# Substitutions in a minibinder against Immunity protein 10

Target, Immunity protein 10 from Gammaproteobacteria: MGTFAFEAKSVAIEQPVGEFHLVGFADSEFNTNIYLMLQRALEFDDQDVELGMDTYHVEWCGQESSGYGGISQFVLKTNCAEITFSPNTAETLDGLVRLFISFQLSPSEHLALRAALTSIFEGSGCLVVAGA

Starting binder: RRRRIEELRARLFELLDRYVAEMLASPAPEHQELAAKASYPLKARRARDFFKEEGVRFTLEEIKELVRAYREARQ

Folding the sequences together gives this model.
């Protein structure tokens, strides 16, 4: 099984152009080599539905390893996240099945992250917030 | 045909340049590299809409290739 772990020295929480929620976990602020990026449009239109773009988008270390949807479970803890991908999505993500991301965030940063992830995963039922 | 698609592509790339600049105006400096990388879904939506207005409909895979070509052209 493809399992990977990294420390996110950069956790980005943004709303680019006011049209998308964006959460990014990256190994560095600059010259990023390893990253997980999650995005969701604030609103979907008919074309999004027709093309299957009517959910969140996942990118793992490059456009080649990206797609819409595909997280079976996202467990958010105080200082880490544990992510499980569906089998079809794992194939798209170069065999990645489980991802562990560690980070250090202030309580206010963690609340912002939790809120952004709640918005990104709205309707998907994959987000689990754990106290430990 | 090909010539028309190539001309539209060049116009699309110029529009995407302006959009990328707008997209990067708000993030904190330390997040700008990720925001640029993570702009794929928004670029895909803009490309889709641009070609629809020109009467060209692409599949999701074709849109993905246009965004990849844009990124390579701006490396």
């Amino acid at each position: 099984m493809g399992t990977f772990a990294f420390e996110a020295k950069s956790v980005a929480i943004e709303q680019p152009v006011g049209e998308f929620h964006l959460v990014g976990f990256a190994d560095s602020e600059f010259n990023t080599n390893i990253y997980l990026m999650l995005q969701r449009a604030l609103e979907f239109d008919d074309q999004d539905v027709e093309l299957g773009m009517d959910t969140y988008h996942v990118e793992w270390c490059g456009q080649e390893s990206s797609g819409y949807g595909g997280i079976s479970q996202f467990v958010l803890k105080t200082n880490c996240a544990e992510i499980t991908f569906s089998p079809n999505t794992a194939e798209t993500l170069d065999g990645l099945v489980r991802l562990f991301i560690s980070f250090q965030l202030s309580p206010s940063e963690h609340l912002a992250l939790r809120a952004a992830l709640t918005s990104i995963f709205e309707g998907s039922g994959c987000l689990v917030v754990a106290g430990a | 045909r090909r010539r028309r698609i190539e001309e539209l592509r060049a116009r699309l790339f110029e529009l995407l340049d302006r959009y990328v600049a707008e997209m990067l105006a708000s993030p904190a400096p330390e997040h700008q590299e990720l925001a640029a990388k993570a702009s794929y879904p928004l670029k895909a939506r803009r490309a889709r809409d641009f070609f629809k207005e020109e009467g060209v409909r692409f599949t999701l895979e074709e849109i993905k290739e246009l965004v990849r070509a844009y990124r390579e052209a701006r490396q």

All structures and outcomes were computed predictions, with nothing measured in a lab.

## Trial 1: P27M

Binder P27, in the loop after helix 1, rested against target E14. With P27M in place, predicted binding was far stronger than for the starting design, and this variant became the running best. Methionine kept that contact, while binder K37 and R68 gained hydrogen bonds to target T32 and Q63, respectively. Removing the rigid proline may have let the binder settle differently.

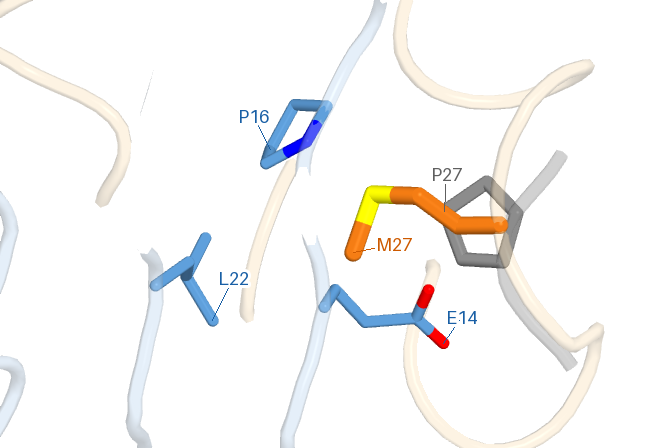
P27M beside target E14, P16 and L22, with the old side chain gray, the new one orange and target residues blue. Each close-up shows one of several predicted models, with close polar atoms joined by dashes; the description keeps to bonds found in a majority of the models.

## Trial 2: H31F+R46L+R48E

Binder H31 in helix 2 hydrogen-bonded to target E14. In helix 3, R46 formed a salt bridge with target E19, and R48 with target D45 and D48. Against the running best, the prediction came out worse. F31 touched target V11, A12 and E14 without the hydrogen bond, L46 had no steady partner, and E48 faced two like charges. Lost polar pairings and repulsion were plausible causes.

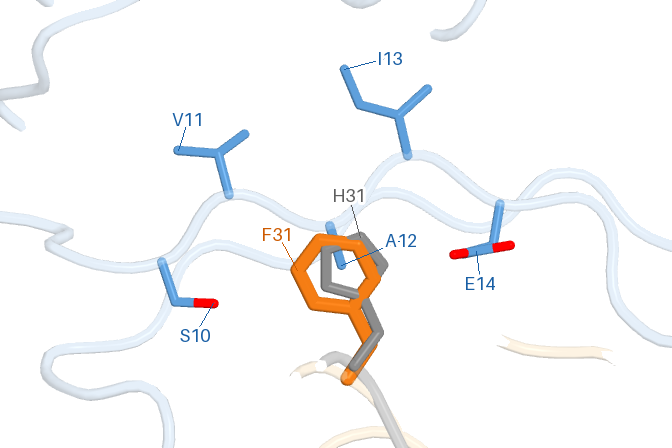
H31F beside target V11, A12 and E14.

## Trial 3: H31I+L34Y+Y40S

Binder H31 contacted target A12 and E14, L34 in helix 2 lay against target Y35 and M37, and Y40 in helix 3 met target H57, Q63 and Y68. I'd call this set a loser for predicted binding, far behind the running best. Y34 reached more residues and hydrogen-bonded to target S10, but I31 lost the histidine's hydrogen bond and S40 made no lasting contact. Those losses, or crowding by Y34, could explain the drop.

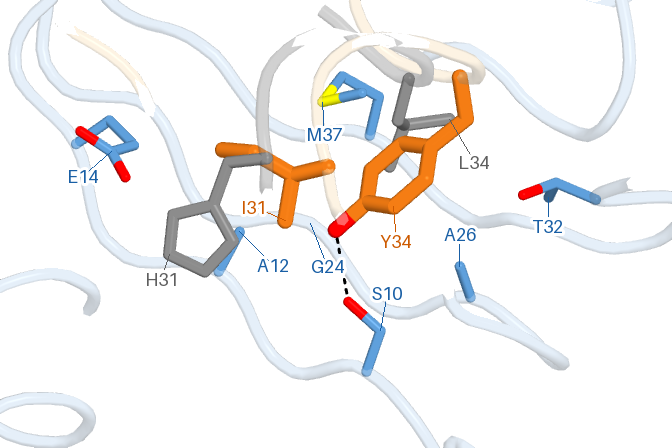
L34Y and H31I among target S10, A12, E14 and M37.

## Trial 4: E30K

Binder E30 in helix 2 leaned on target E29. In the calculation, E30K appeared neutral for binding, and it was not kept. Lysine touched the same residue without forming a salt bridge, suggesting that charge mattered little here.

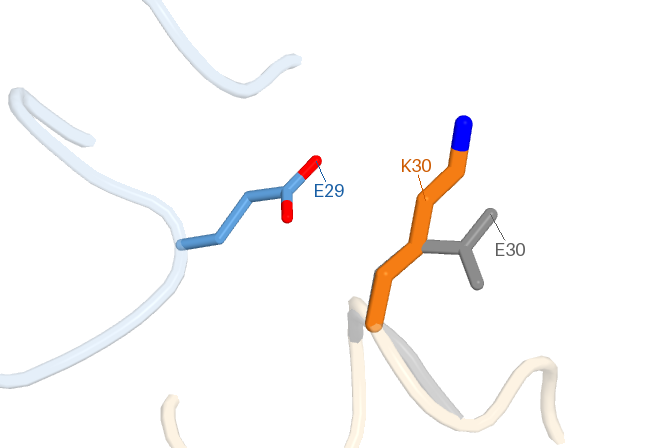
E30K next to target E29.

## Trial 5: M27E+A38T+L42F

Binder M27 touched target E14, A38 in helix 2 sat against target Y35 and M37, and L42 in helix 3 met target F20. With these substitutions in place, modelled binding was weaker than for the running best. T38 added contacts with target E59 and Q39, and F42 with target V17. E27 stayed against target E14, so two neighbouring acids may have offset the extra packing.

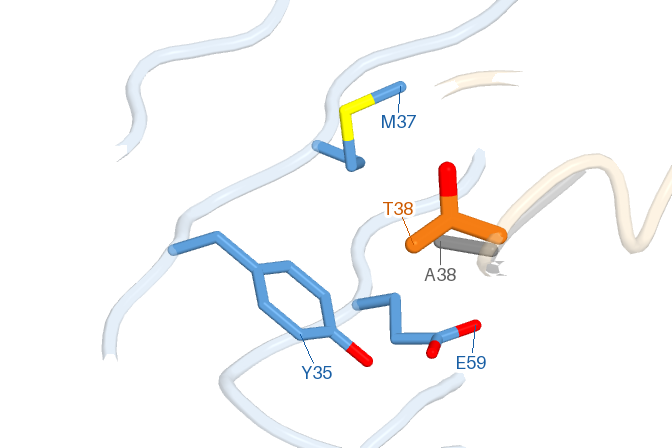
A38T beside target Y35, M37 and E59.

## Trial 6: E22P+S39V+R46A

Binder E22 in helix 1 grazed target V17, loop residue S39 grazed target Q39, and R46 paired with target E19. The computed comparison with the running best read worse. Neither P22 nor A46 held a contact, and V39 only brushed target L22 and Q39. The missing salt bridge was one likely cost, and proline may also have distorted its helix.

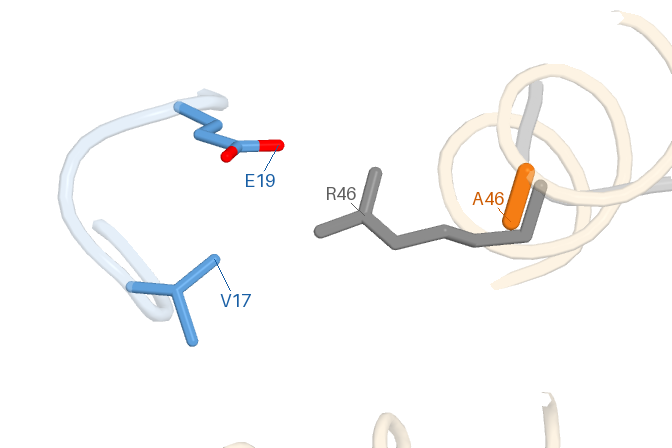
R46A near target V17 and E19.

## Trial 7: R48K+F58L+K64R

Binder R48 bridged target D45 and D48, loop residue F58 lightly touched target L51, and K64 in helix 4 hydrogen-bonded through its backbone to target Q63. I'd call the combination a winner for predicted binding, and it became the running best.

K48 preserved both salt bridges and L58 remained peripheral. R64 added hydrogen bonds to target S66 and the backbone of target Q63, while binder R68 gained a salt bridge with target E64. Better anchoring of helix 4 was a plausible reason, although no substitution was tested alone.

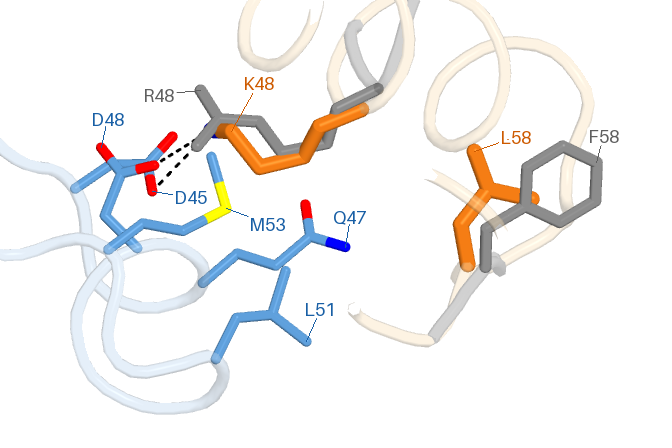
R48K and F58L near target D45, Q47, D48 and L51.

## Trial 8: Y40W+K48A+R64M

Binder Y40 lay against target H57, Q63 and Y68, K48 paired with target D45 and D48, and R64 bonded to target Q63 and S66. With all three replaced, predicted binding was weaker than for the running best. W40 missed target Y68, A48 lost both salt bridges, and M64 retained only its backbone hydrogen bond. Removing two positive charges probably suited this acidic surface poorly.

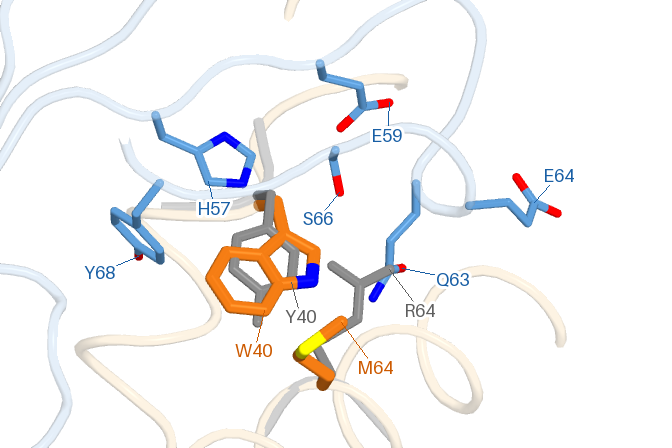
Y40W and R64M among target H57, Q63, S66 and Y68.

## Trial 9: E33A

Binder E33 in helix 2 rested on target F30 and hydrogen-bonded to the backbone of target N31. Against the running best, E33A was computed to be equivalent and was not carried forward. Alanine merely skimmed target E29, so the glutamate's contacts apparently contributed little on balance.

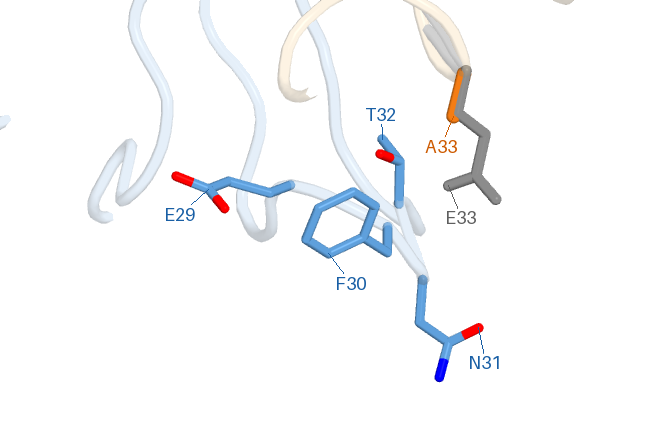
E33A beside target E29, F30, N31 and T32.

## Trial 10: Y19E+S26Y+K52R

In binder helix 1, Y19 had no steady contact and S26 hydrogen-bonded to the backbone of target V17. Binder K52 in helix 3 just reached target Q47. I'd count this set a winner for modelled binding, and it became the running best.

R52 formed a salt bridge with target D45 and a hydrogen bond with target Q47, whereas binder E19 and Y26 made only glancing contacts. Elsewhere, binder R45 gained a salt bridge with target E19, and binder L42 reached target V17. The added charge pairing may have helped, but the credit belonged to the whole set.

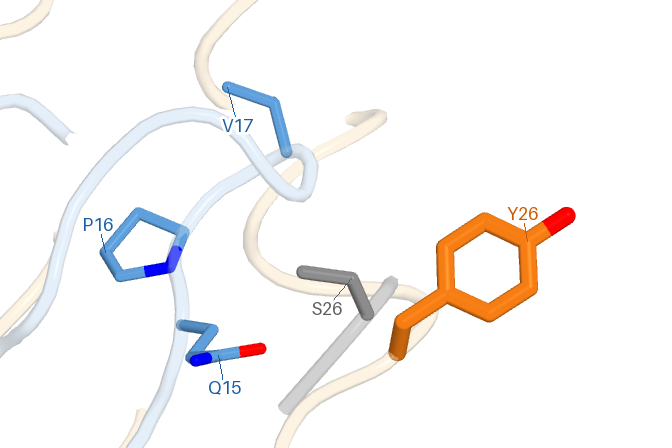
S26Y near target Q15, P16 and V17.

## Trial 11: A38H+S39N+R64L

Binder A38 touched target Y35, and S39 brushed target L22 and Q39. The backbones of binder A38 and R64 bonded to target Q39 and Q63, respectively. In the prediction, these substitutions appeared to compromise binding relative to the running best. H38 lost its backbone bond, N39 gained a hydrogen bond to target Q39, and L64 kept its backbone bond. Histidine may have been too bulky, though the contacts gave no clear explanation.

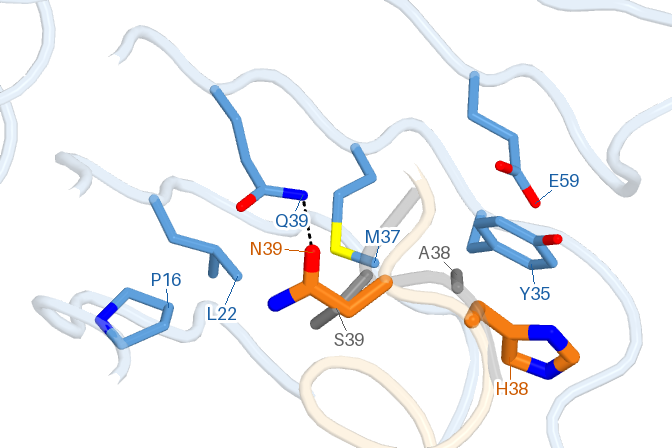
A38H and S39N beside target L22, Y35, M37 and Q39.

## Trial 12: E19K+E33D+L34F

Binder E19 grazed target V17, E33 contacted target F30 and N31, and L34 nestled against target Y35 and M37. With these substitutions in place, predicted binding was far weaker than for the running best. K19 had no stable partner, D33 hydrogen-bonded to target T32, and F34 traded target Y35 for A12, G24 and A26. Binder R45 also lost its salt bridge with target E19, so the larger ring may have shifted the binder.

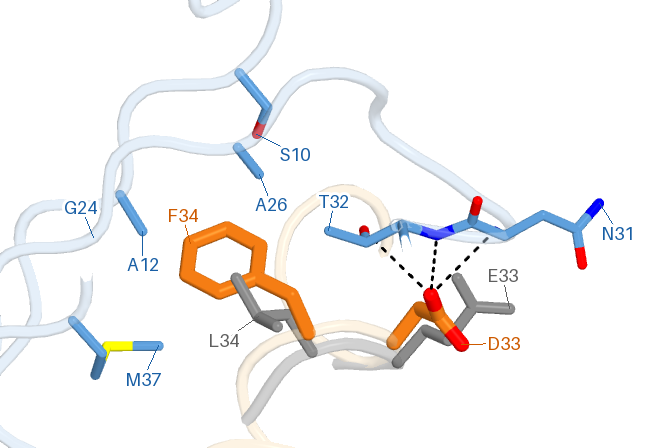
L34F and E33D among target A12, G24, A26, T32 and M37.

## Trial 13: M27H+K48L+R57D

Binder M27 lay against target E14 and P16, K48 paired with target D45 and D48, and loop residue R57 paired with target E50. Compared with the running best, the computed result was far worse. H27 gained a hydrogen bond to target E14 and L48 met target L51 and M53, but D57 lost steady contact. All three salt bridges disappeared, as did that from binder R52 to target D45, probably outweighing the gains.

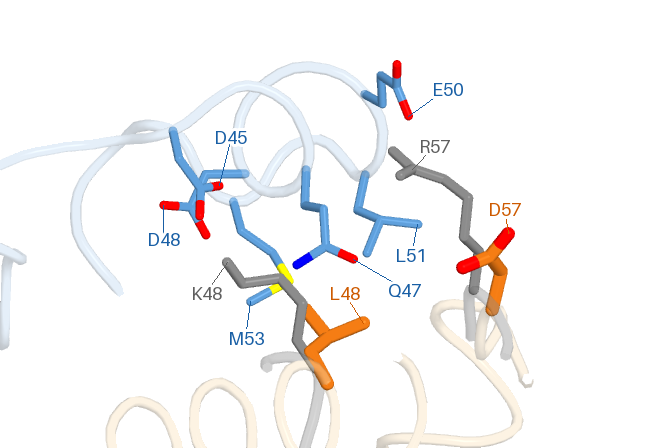
K48L and R57D near target D45, D48, E50 and L51.

## Trial 14: K48R

Binder K48 bridged target D45 and D48 and touched target Q47. I'd call K48R neutral for predicted binding, and the running best kept its lysine. Arginine made the same bridges and reached target L51, while binder R52 lost its bridge to target D45. Either positive residue seemed adequate, hinting that the gain in trial 7 came from its other substitutions.

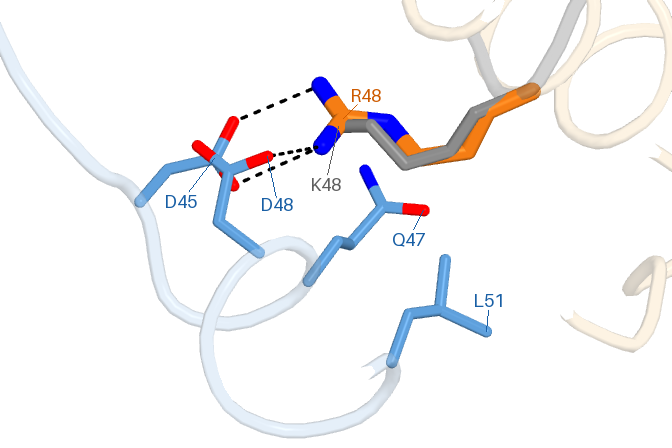
K48R beside target D45, Q47, D48 and L51.

## Trial 15: L34F+Y40G+R64K

Binder L34 touched target Y35 and M37, Y40 met target H57, Q63 and Y68, and the R64 backbone bonded to target Q63. As modelled, the set appeared to compromise binding severely relative to the running best. F34 spread over more target residues, but G40 made no steady contact and K64 only skimmed target Q63. As in trial 3, added bulk at binder position 34 and the missing ring at 40 were both plausible causes.

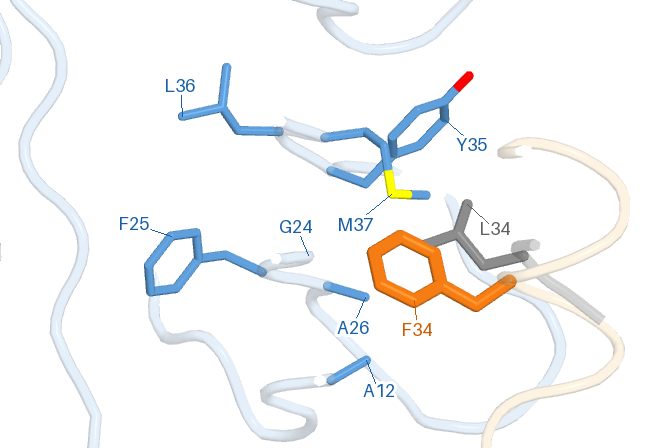
L34F among target A12, G24, F25, A26, Y35 and M37.

## Trial 16: E19V+E30K+R45N

Binder E19 brushed target V17, and E30 touched target E29. Binder R45 in helix 3 bridged target E19 and D48, lay on target F20 and bonded to the backbone of target E43. With the three substitutions in place, expected binding was weaker than for the running best. V19 had no steady partner, and K30 and N45 made only faint contacts. Since E30K alone had been neutral earlier, losing the arginine's network was the likeliest cause.

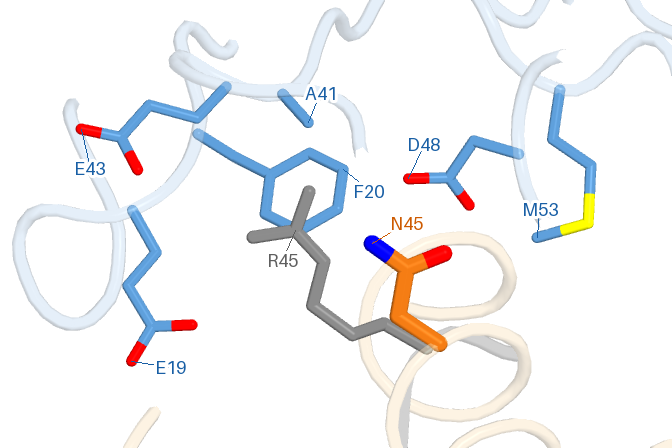
R45N near target E19, F20, E43 and D48.

## Trial 17: Y40F

Binder Y40 rested against target H57, Q63 and Y68. Against the running best, Y40F was predicted to be equivalent and was not kept. Phenylalanine preserved all three contacts, suggesting that the ring did the work and the hydroxyl was dispensable.

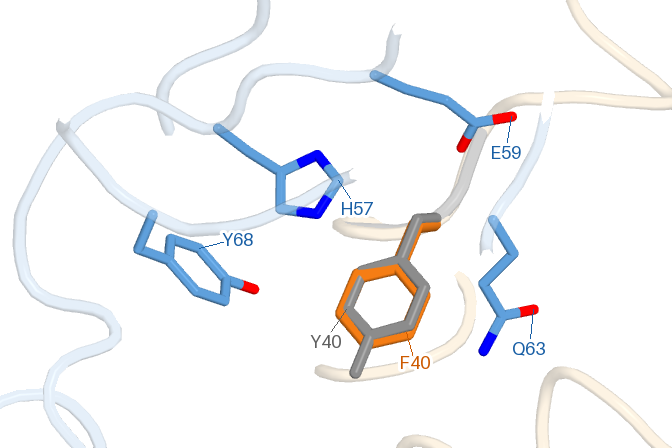
Y40F beside target H57, E59, Q63 and Y68.

## Trial 18: M27A+S39A+L60R

Binder M27 touched target E14 and P16, S39 grazed target L22 and Q39, and L60 in helix 4 sat against target M53. I'd call this set a loser for predicted binding beside the running best. Both alanines scarcely reached the target, and R60 left target M53 to hydrogen-bond with the backbones of target L51 and G52. Those bonds probably failed to repay the lost nonpolar packing.

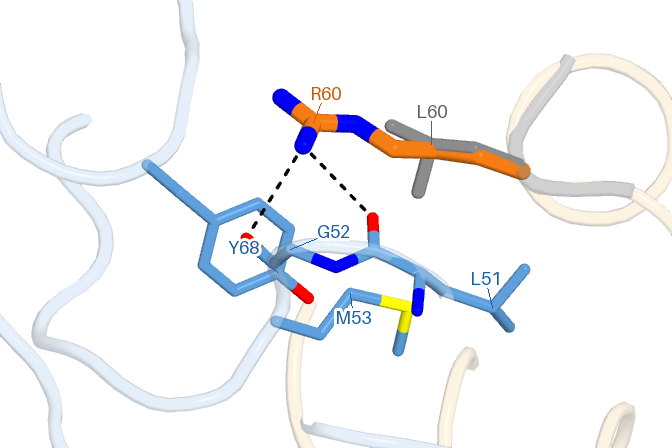
L60R near target L51, G52, M53 and Y68.

## Y19E+S26Y+P27M+R48K+K52R+F58L+K64R

The overall best carried the substitutions from trials 1, 7 and 10. It was predicted to bind far better than the start, with a confidently modelled interface.

Final binder: RRRRIEELRARLFELLDREVAEMLAYMAPEHQELAAKASYPLKARRAKDFFREEGVRLTLEEIRELVRAYREARQ

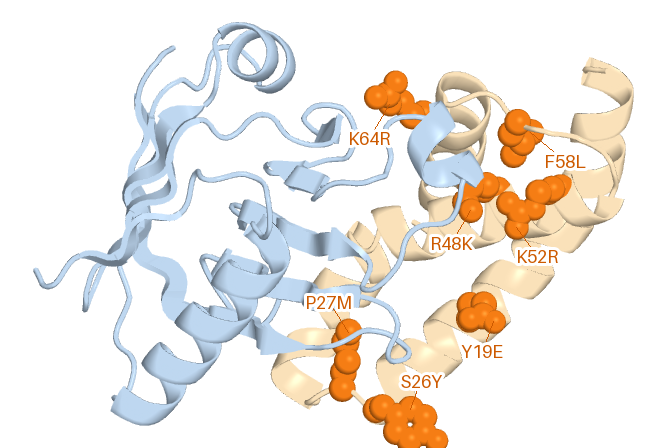
The final complex, with the target pale blue, the binder pale orange and side chains that differ from the start as orange spheres.

## What this target wants from a binder

The predictions favored positive side chains facing the target's acids: binder R45 and R46 at target E19, binder R45, R52 and K48 or R48 around target D45 and D48, and binder R57 at target E50. In helix 4, binder R64, R68 and R71 lay along target E59, Q63 and E64.

For packing, they favored methionine over proline at binder position 27, the only gain isolated to one substitution, and accepted tyrosine or phenylalanine at 40. The best design also kept a hydrogen-bonding H31, a small A38 and leucines at 34, 42 and 60. Binder positions 30 and 33 tolerated lysine and alanine, respectively.

The predictions disfavored sets that removed the salt bridges, put an aromatic residue at binder position 34 or stripped the ring from 40, though those changes always came with others. Touching more target residues did not reliably improve predicted binding, and matching charge and size appeared to matter more.